Target, Tfx family DNA-binding protein: MNLFLTPKQLEILKLRHDGKTQREIAMLLGTTRENVSIVEKRARENVRKAKKTLDAYERIMAVEINLRGINDVVKIPKAVFKEADAISIKVAHSATDILELIESHIEEHGRAPEKAFVLKSGAIIFE

Starting antibody Fv, numbered sequentially along each chain: VH: EVQLQQSGPELVKPGASVKVSCKASGYTFTNGRMYWVKQNHGESLEWIAYIKSRSDETFYNQKFQGKATVTLDKSSSTAFMHLNSLTSEDSAVYYCARLLLALAFWGQGTLVTVSA VL: QAVVTQESALTTSPGETVTLTCRSSTGSERALTNANWVQEKPDHLFSGLIGVMGSRVPGVPARFSGSLTGDKAVLTITGAQTEDEAIYFCALQYNTHLVFGGGTKLTVL

Predicted complex (target, then binder):
Amino acid sequence: MNLFLTPKQLEILKLRHDGKTQREIAMLLGTTRENVSIVEKRARENVRKAKKTLDAYERIMAVEINLRGINDVVKIPKAVFKEADAISIKVAHSATDILELIESHIEEHGRAPEKAFVLKSGAIIFE
Amino acid sequence: EVQLQQSGPELVKPGASVKVSCKASGYTFTNGRMYWVKQNHGESLEWIAYIKSRSDETFYNQKFQGKATVTLDKSSSTAFMHLNSLTSEDSAVYYCARLLLALAFWGQGTLVTVSA
Amino acid sequence: QAVVTQESALTTSPGETVTLTCRSSTGSERALTNANWVQEKPDHLFSGLIGVMGSRVPGVPARFSGSLTGDKAVLTITGAQTEDEAIYFCALQYNTHLVFGGGTKLTVL
Repeated sequence: MNLFLTPKQLEILKLRHDGKTQREIAMLLGTTRENVSIVEKRARENVRKAKKTLDAYERIMAVEINLRGINDVVKIPKAVFKEADAISIKVAHSATDILELIESHIEEHGRAPEKAFVLKSGAIIFE
Repeated sequence: EVQLQQSGPELVKPGASVKVSCKASGYTFTNGRMYWVKQNHGESLEWIAYIKSRSDETFYNQKFQGKATVTLDKSSSTAFMHLNSLTSEDSAVYYCARLLLALAFWGQGTLVTVSA
Repeated sequence: QAVVTQESALTTSPGETVTLTCRSSTGSERALTNANWVQEKPDHLFSGLIGVMGSRVPGVPARFSGSLTGDKAVLTITGAQTEDEAIYFCALQYNTHLVFGGGTKLTVL
């Protein structure tokens, strides 16, 4: 199986998910805790990079909606539904789900979102 | 029509506990945050805690840490606040309020009176 | 600990424009931009007016608007009406912590 994770990286992440400590994993695998820590760190970095890569690819395939003309963030869900309907994509979120995503965006970035991406799955990503 | 219906007034003795309920209707309960607010002597408002309805993650004002515990029952669309070890300083009106972009909808308040 | 400061009382007349202010002791622009404005009418009747980024709660009359002016959040009532007589609270969020101002009692004569 061709993965970004090596077999050892995958095994360590599984053991961590199952509740094993790095020290316990070191004993099970016949290595040092320090080596388990290094391998786990690299494994988690690889997972993060793979997720970012998939997100970037899905945005290329997405329909972009310009939000800059919308002065009131409460009106964004209606605009998203209108544009998604125009391309026959069913949005996977209710209006209030979209408002919650907008609120999270404002909390994270300190400003209203300027773009929305409607994925083929119907998911919404704000920028 | 969004509504937050709180449980009725409580008259209790020092050292007792109370559990205030806040039943939500007219919206998707799993969205937004449920805030709990204390109104002292009909004047000042003080934030107690909030709970994120989707994740159940809770956040407390340090002043009320150990005093208040907030929870949700998603099957009944009801938020709860438990106050323990009550003293006369806990006598107040307590509100639940829903935040989604704004603290738009508030319960009617629950009067808690702590009297010997 | 942050302190949120409002005028204690204001008086206006029907048809006039009145402004209520909300100051942060920390001066946080993010907190002020996202100020929550809440109205308390008699008998503990609370409702929200304005939220994050000055957004108006659906159903709130258009005469209510929220803005940031210099170092303070501002609630403006354009063409005040007699039913606008109430106490108005500002609430500012600092990370996870919410702090209420003392409230402004607005009298409409």

Every structure and binding effect described here is a computational prediction, not a measurement.

## VH 99 and 101

Is a variant with L to K at position 99 and L to M at position 101, both in VH CDR-H3, worth pursuing?

Result: Yes, it is predicted to bind better than the start. VH L99 only grazes target E103, whereas the positively charged K99 forms salt bridges with E103 and E107. VH M101 keeps leucine's packing against target L99 and E103 and its backbone hydrogen bond to E103, and also reaches V73. Either swap could account for the gain, which comes despite three polar contacts lost elsewhere. This becomes the working design.

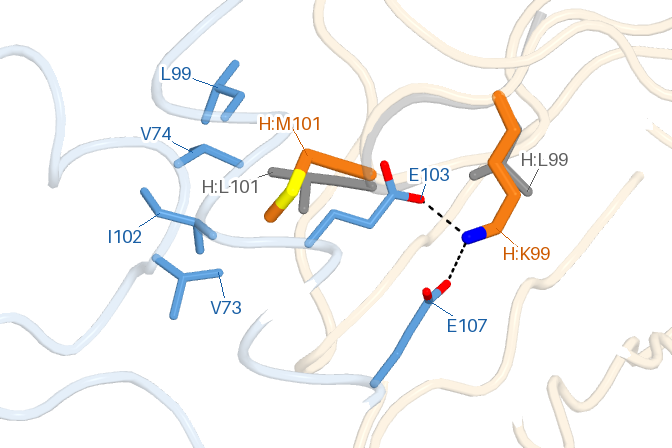
VH L99K and L101M near target V73, L99, E103 and E107, with old side chains gray, new ones orange and target residues blue. These views use one predicted model apiece and draw its polar contacts as dashes; the text counts only contacts that most of the models share.

## VH 33 and VL 30

What is the binding consequence of R to Q at VH position 33 with R to E at VL position 30?

Result: A steep predicted decline. In CDR-H1, VH R33 forms a salt bridge with target E107, while neutral Q33 merely brushes E103. VH K99 loses its bridge to E107 too. In CDR-L1, VL E30 rests against target G110 as the arginine does. Removing positive charge beside an acidic surface is a plausible cause, though neither swap is tested alone.

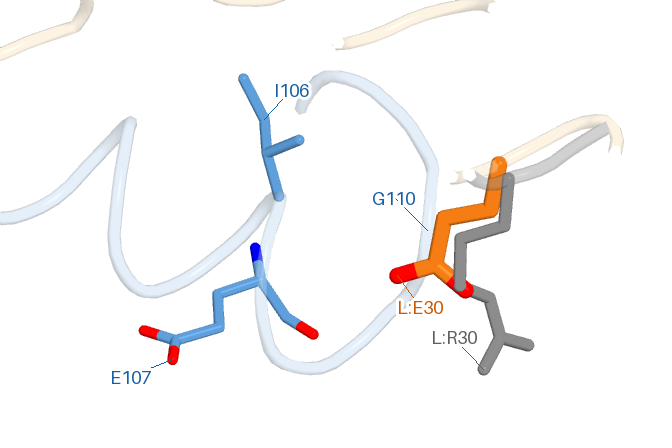
VL R30E near target I106, E107 and G110, with the old binder overlaid on the new pose.

## VL 93

Is my colleague right that Q to R at VL position 93 weakens binding?

Result: No, it is predicted to bind more strongly. In CDR-L3, both residues lie against target E107, and arginine adds a salt bridge to it. VL N34 now packs against E107 as well. A better fit around this glutamate may explain the gain, without the charge necessarily being responsible. The working design takes on R93.

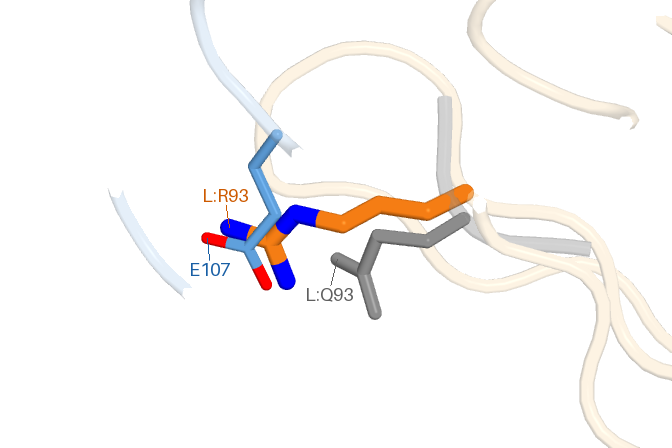
VL Q93R beside target E107.

## VH 100 and 101

True or false: L to F at VH position 100 with M to E at VH position 101 would favor binding.

Result: False; the prediction is far worse. VH L100 sits against target T96, L99 and E100, and VH M101 against V73, L99 and E103. The variant cannot be placed reliably, so its contacts are unknown. A bulky ring may fit poorly, and glutamate may be unwelcome on a greasy patch beside target E103.

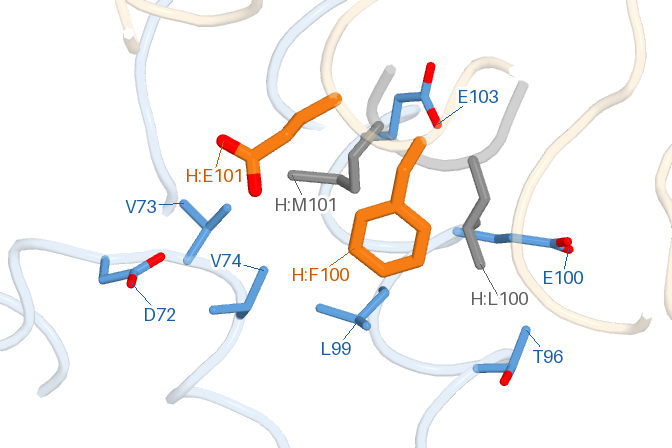
VH L100F and M101E with target V73, T96, L99, E100 and E103.

## VL 93 again

Is R to L at VL position 93 worth pursuing for binding?

Result: Not for binding, which is predicted to stay about the same. Leucine gives up the salt bridge but still lies against target E107. This suggests that packing matters more here than charge. The working design keeps R93.

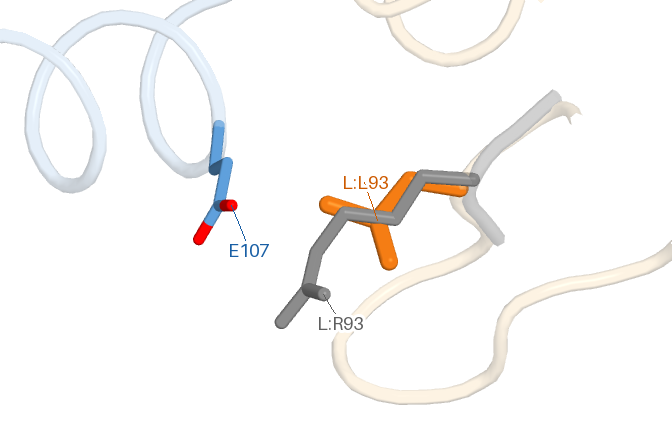
VL R93L beside target E107.

## VH 31 and VL 34

How would you sum up N to Y at VH position 31 with N to F at VL position 34?

Result: A large decline in predicted binding. In CDR-H1, VH Y31 packs against target T96 and D97 but lacks asparagine's hydrogen bond to T96. In CDR-L1, VL F34 touches target I106 and E107, as N34 does. Nearby, VH K99 loses its bridge to E107 and VH M101 leaves target L99. One or both rings may crowd the interface.

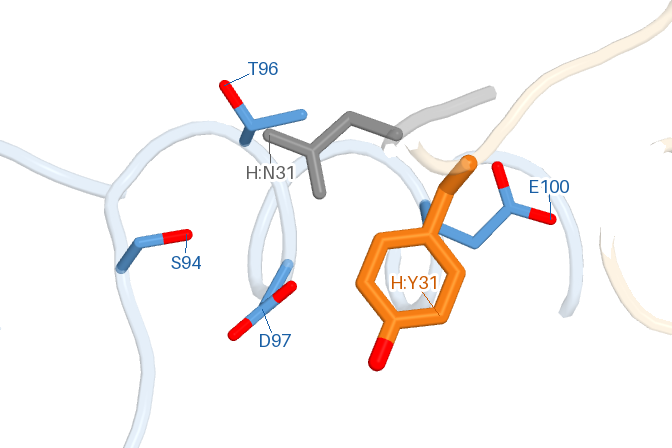
VH N31Y near target T96, D97 and E100.

## VL 55

My colleague expects S to D at VL position 55 to bind more poorly than the working design. Is that so?

Result: Yes, the modelled binding is far poorer. In CDR-L2, serine makes only glancing contact with target D72 and V74. Aspartate puts a negative charge close to D72, and repulsion is the likely cause. VH M101 also loses its hold on target V73 and L99, so even a peripheral swap can disturb the core.

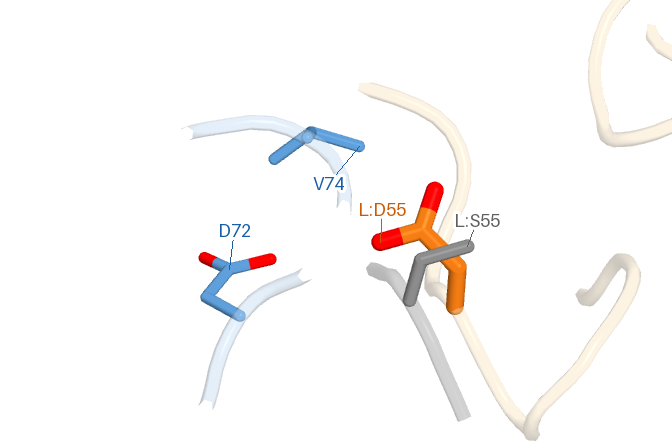
VL S55D near target D72 and V74.

## Back to VL 93

True or false: R to K at VL position 93 would favor binding.

Result: False; predicted binding is essentially unaffected. Lysine, also long and positive, reproduces both the packing and the salt bridge with target E107. R93 stays.

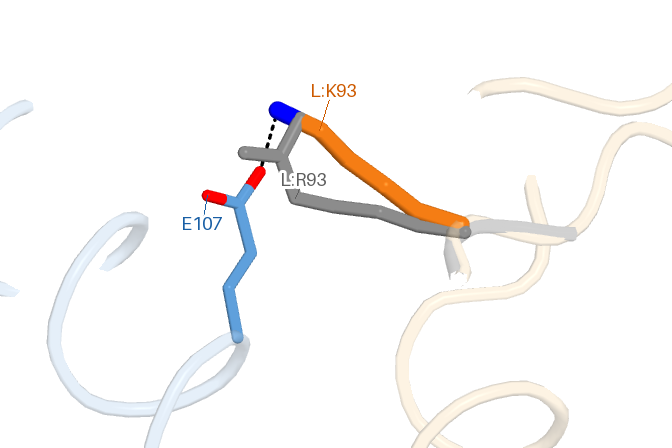
VL R93K beside target E107, with the old binder overlaid on the new pose.

## VH 31 and 100

Is a VH variant with N to L at position 31 and L to N at position 100 worth pursuing?

Result: No, it is predicted to bind worse. VH L31 cannot hydrogen-bond through its side chain and hardly reaches target T96. Polar VH N100 only skims the patch that leucine covers, and VH G32 loses its backbone hydrogen bond to target E100. New salt bridges from VH R33 to target E100 and E103 apparently do not compensate.

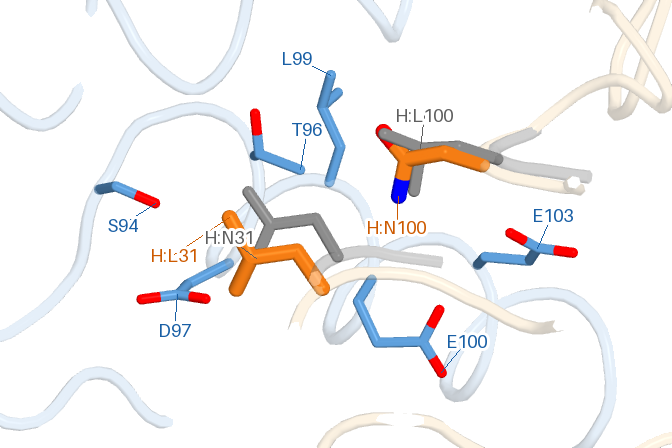
VH N31L and L100N near target T96, L99, E100 and E103.

## VH 99

What does K to R at VH position 99 do to predicted binding?

Result: Decline. Arginine bridges to target E103 and E107 just as lysine does. Elsewhere, VL N34 loses contact with E107 and VH N31 gains a hydrogen bond to target D97. These contacts do not clearly explain the drop, though the broader arginine tip may fit less well.

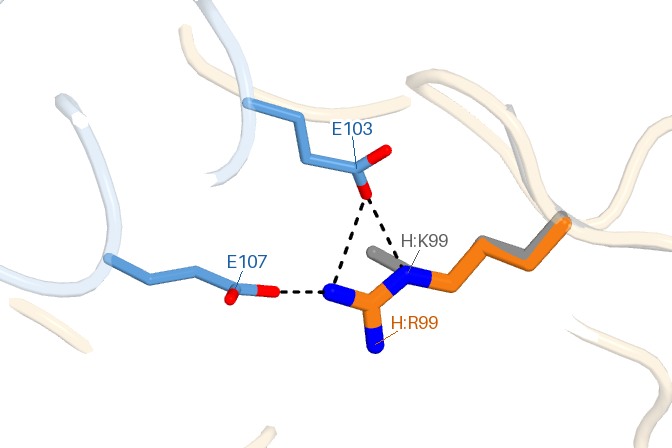
VH K99R with target E103 and E107.

## VL 34

Does N to W at VL position 34 weaken binding, as my colleague suspects?

Result: Yes, the prediction agrees with your colleague. Tryptophan adds target E103 to the I106 and E107 that asparagine touches, and new hydrogen bonds appear elsewhere. However, VH K99 loses its bridge to E107 and VL M53 leaves target V73. Both losses also occur in the variant containing VL F34, suggesting that a ring here displaces useful contacts.

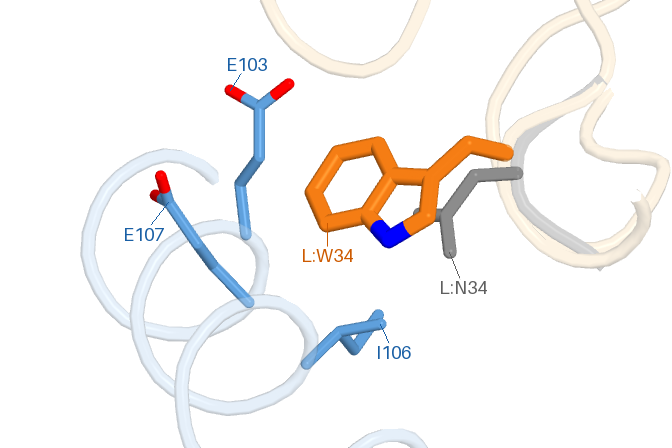
VL N34W near target E103, I106 and E107, with the old binder overlaid on the new pose.

## VH 100 and VL 93

True or false: L to F at VH position 100 with R to P at VL position 93 would favor binding.

Result: False; it is predicted to disfavor binding heavily. VH F100 touches the same target residues as leucine, and VL P93 meets target E107 without a salt bridge. The pose shifts, costing the hydrogen bond from VH N31 to target T96 and the contact of VH M101 with V73. Since VL L93 does without the bridge, the ring's bulk or proline's backbone constraint is a likelier cause.

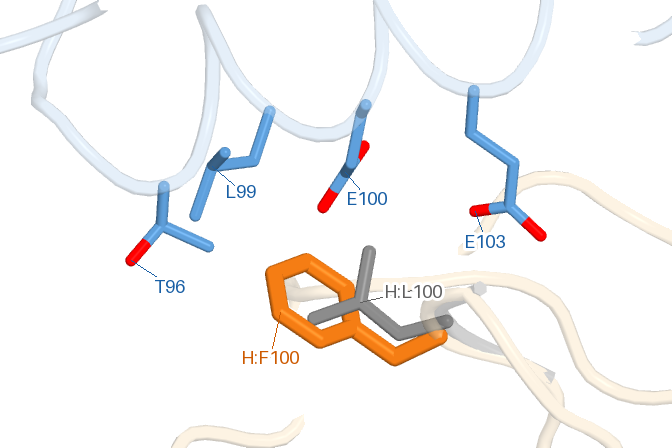
VH L100F near target T96, L99, E100 and E103, with the old binder overlaid on the new pose.

## VH 29 and VL 33

Is F to L at VH position 29 with T to V at VL position 33 worth pursuing?

Result: Yes, predicted binding improves. In CDR-L1, VL T33 scarcely meets target I106 and G110, while valine, similar in shape but nonpolar, settles against G110. In CDR-H1, neither residue at VH 29 makes lasting target contact, but nearby N31 regains its hydrogen bond to target D97. Either swap may contribute, and both join the working design.

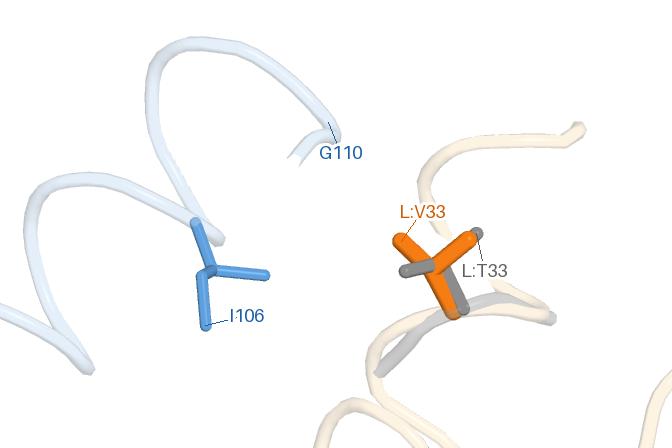
VL T33V near target I106 and G110, with the old binder overlaid on the new pose.

## VH 31 and 33

What is the binding consequence of N to V at VH position 31 with R to I at VH position 33?

Result: A sharp predicted decline. VH V31 packs against target T96 and E100 but gives up the hydrogen bonds to T96 and D97. VH I33 has no lasting contact to replace the salt bridge with target E107. Nonpolar side chains seem ill suited to this acidic stretch, though their separate effects are unknown.

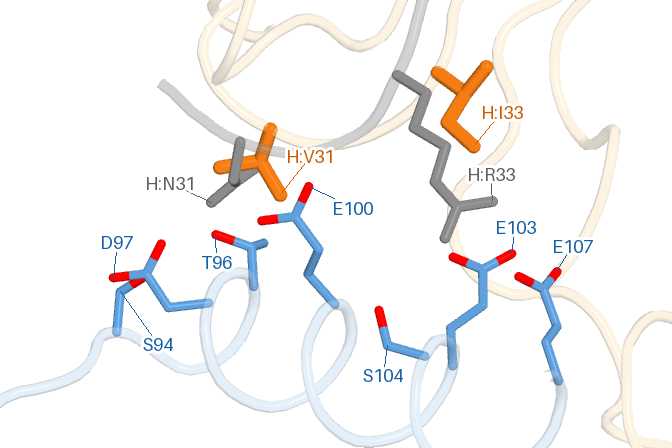
VH N31V and R33I near target T96, D97, E100 and E107.

## What the target wants

The best design carries F to L at position 29, L to K at 99 and L to M at 101 in VH, plus T to V at 33 and Q to R at 93 in VL. Its interface is modelled with confidence, and it is predicted to bind far better than the start.

Final sequence: VH: EVQLQQSGPELVKPGASVKVSCKASGYTLTNGRMYWVKQNHGESLEWIAYIKSRSDETFYNQKFQGKATVTLDKSSSTAFMHLNSLTSEDSAVYYCARKLMALAFWGQGTLVTVSA VL: QAVVTQESALTTSPGETVTLTCRSSTGSERALVNANWVQEKPDHLFSGLIGVMGSRVPGVPARFSGSLTGDKAVLTITGAQTEDEAIYFCALRYNTHLVFGGGTKLTVL

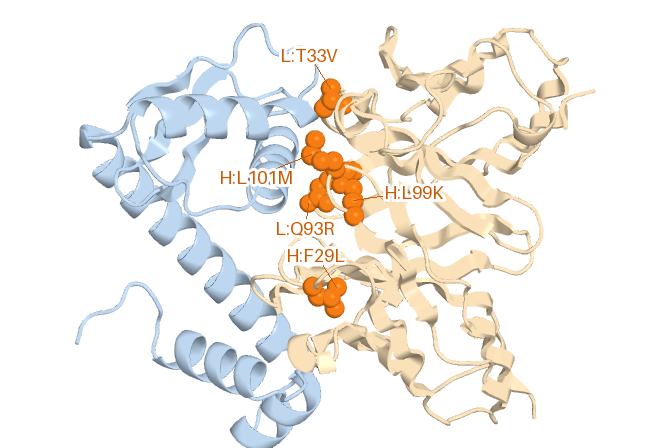
The final complex, with the target pale blue, the binder pale orange and the changed side chains as orange spheres.

The predictions favor positive side chains facing the target's acidic helix: VH K99, in preference to arginine, at E103 and E107, VH R33 at E107, and VH R54 at D97. Small polar VH N31 hydrogen-bonds to target T96 and D97, and the backbone of VH G32 to E100.

Nonpolar side chains without rings supply the packing: VH L100 and M101 around target L99, VL M53 against V73 and I106, and VL V33 against G110. At VL 93, arginine, lysine and leucine serve about equally against target E107.

The predictions argue against aspartate at VL 55, near target D72, and a large ring at VL 34. Replacing VH N31, R33 or L100 also looks risky, although that evidence comes only from paired swaps.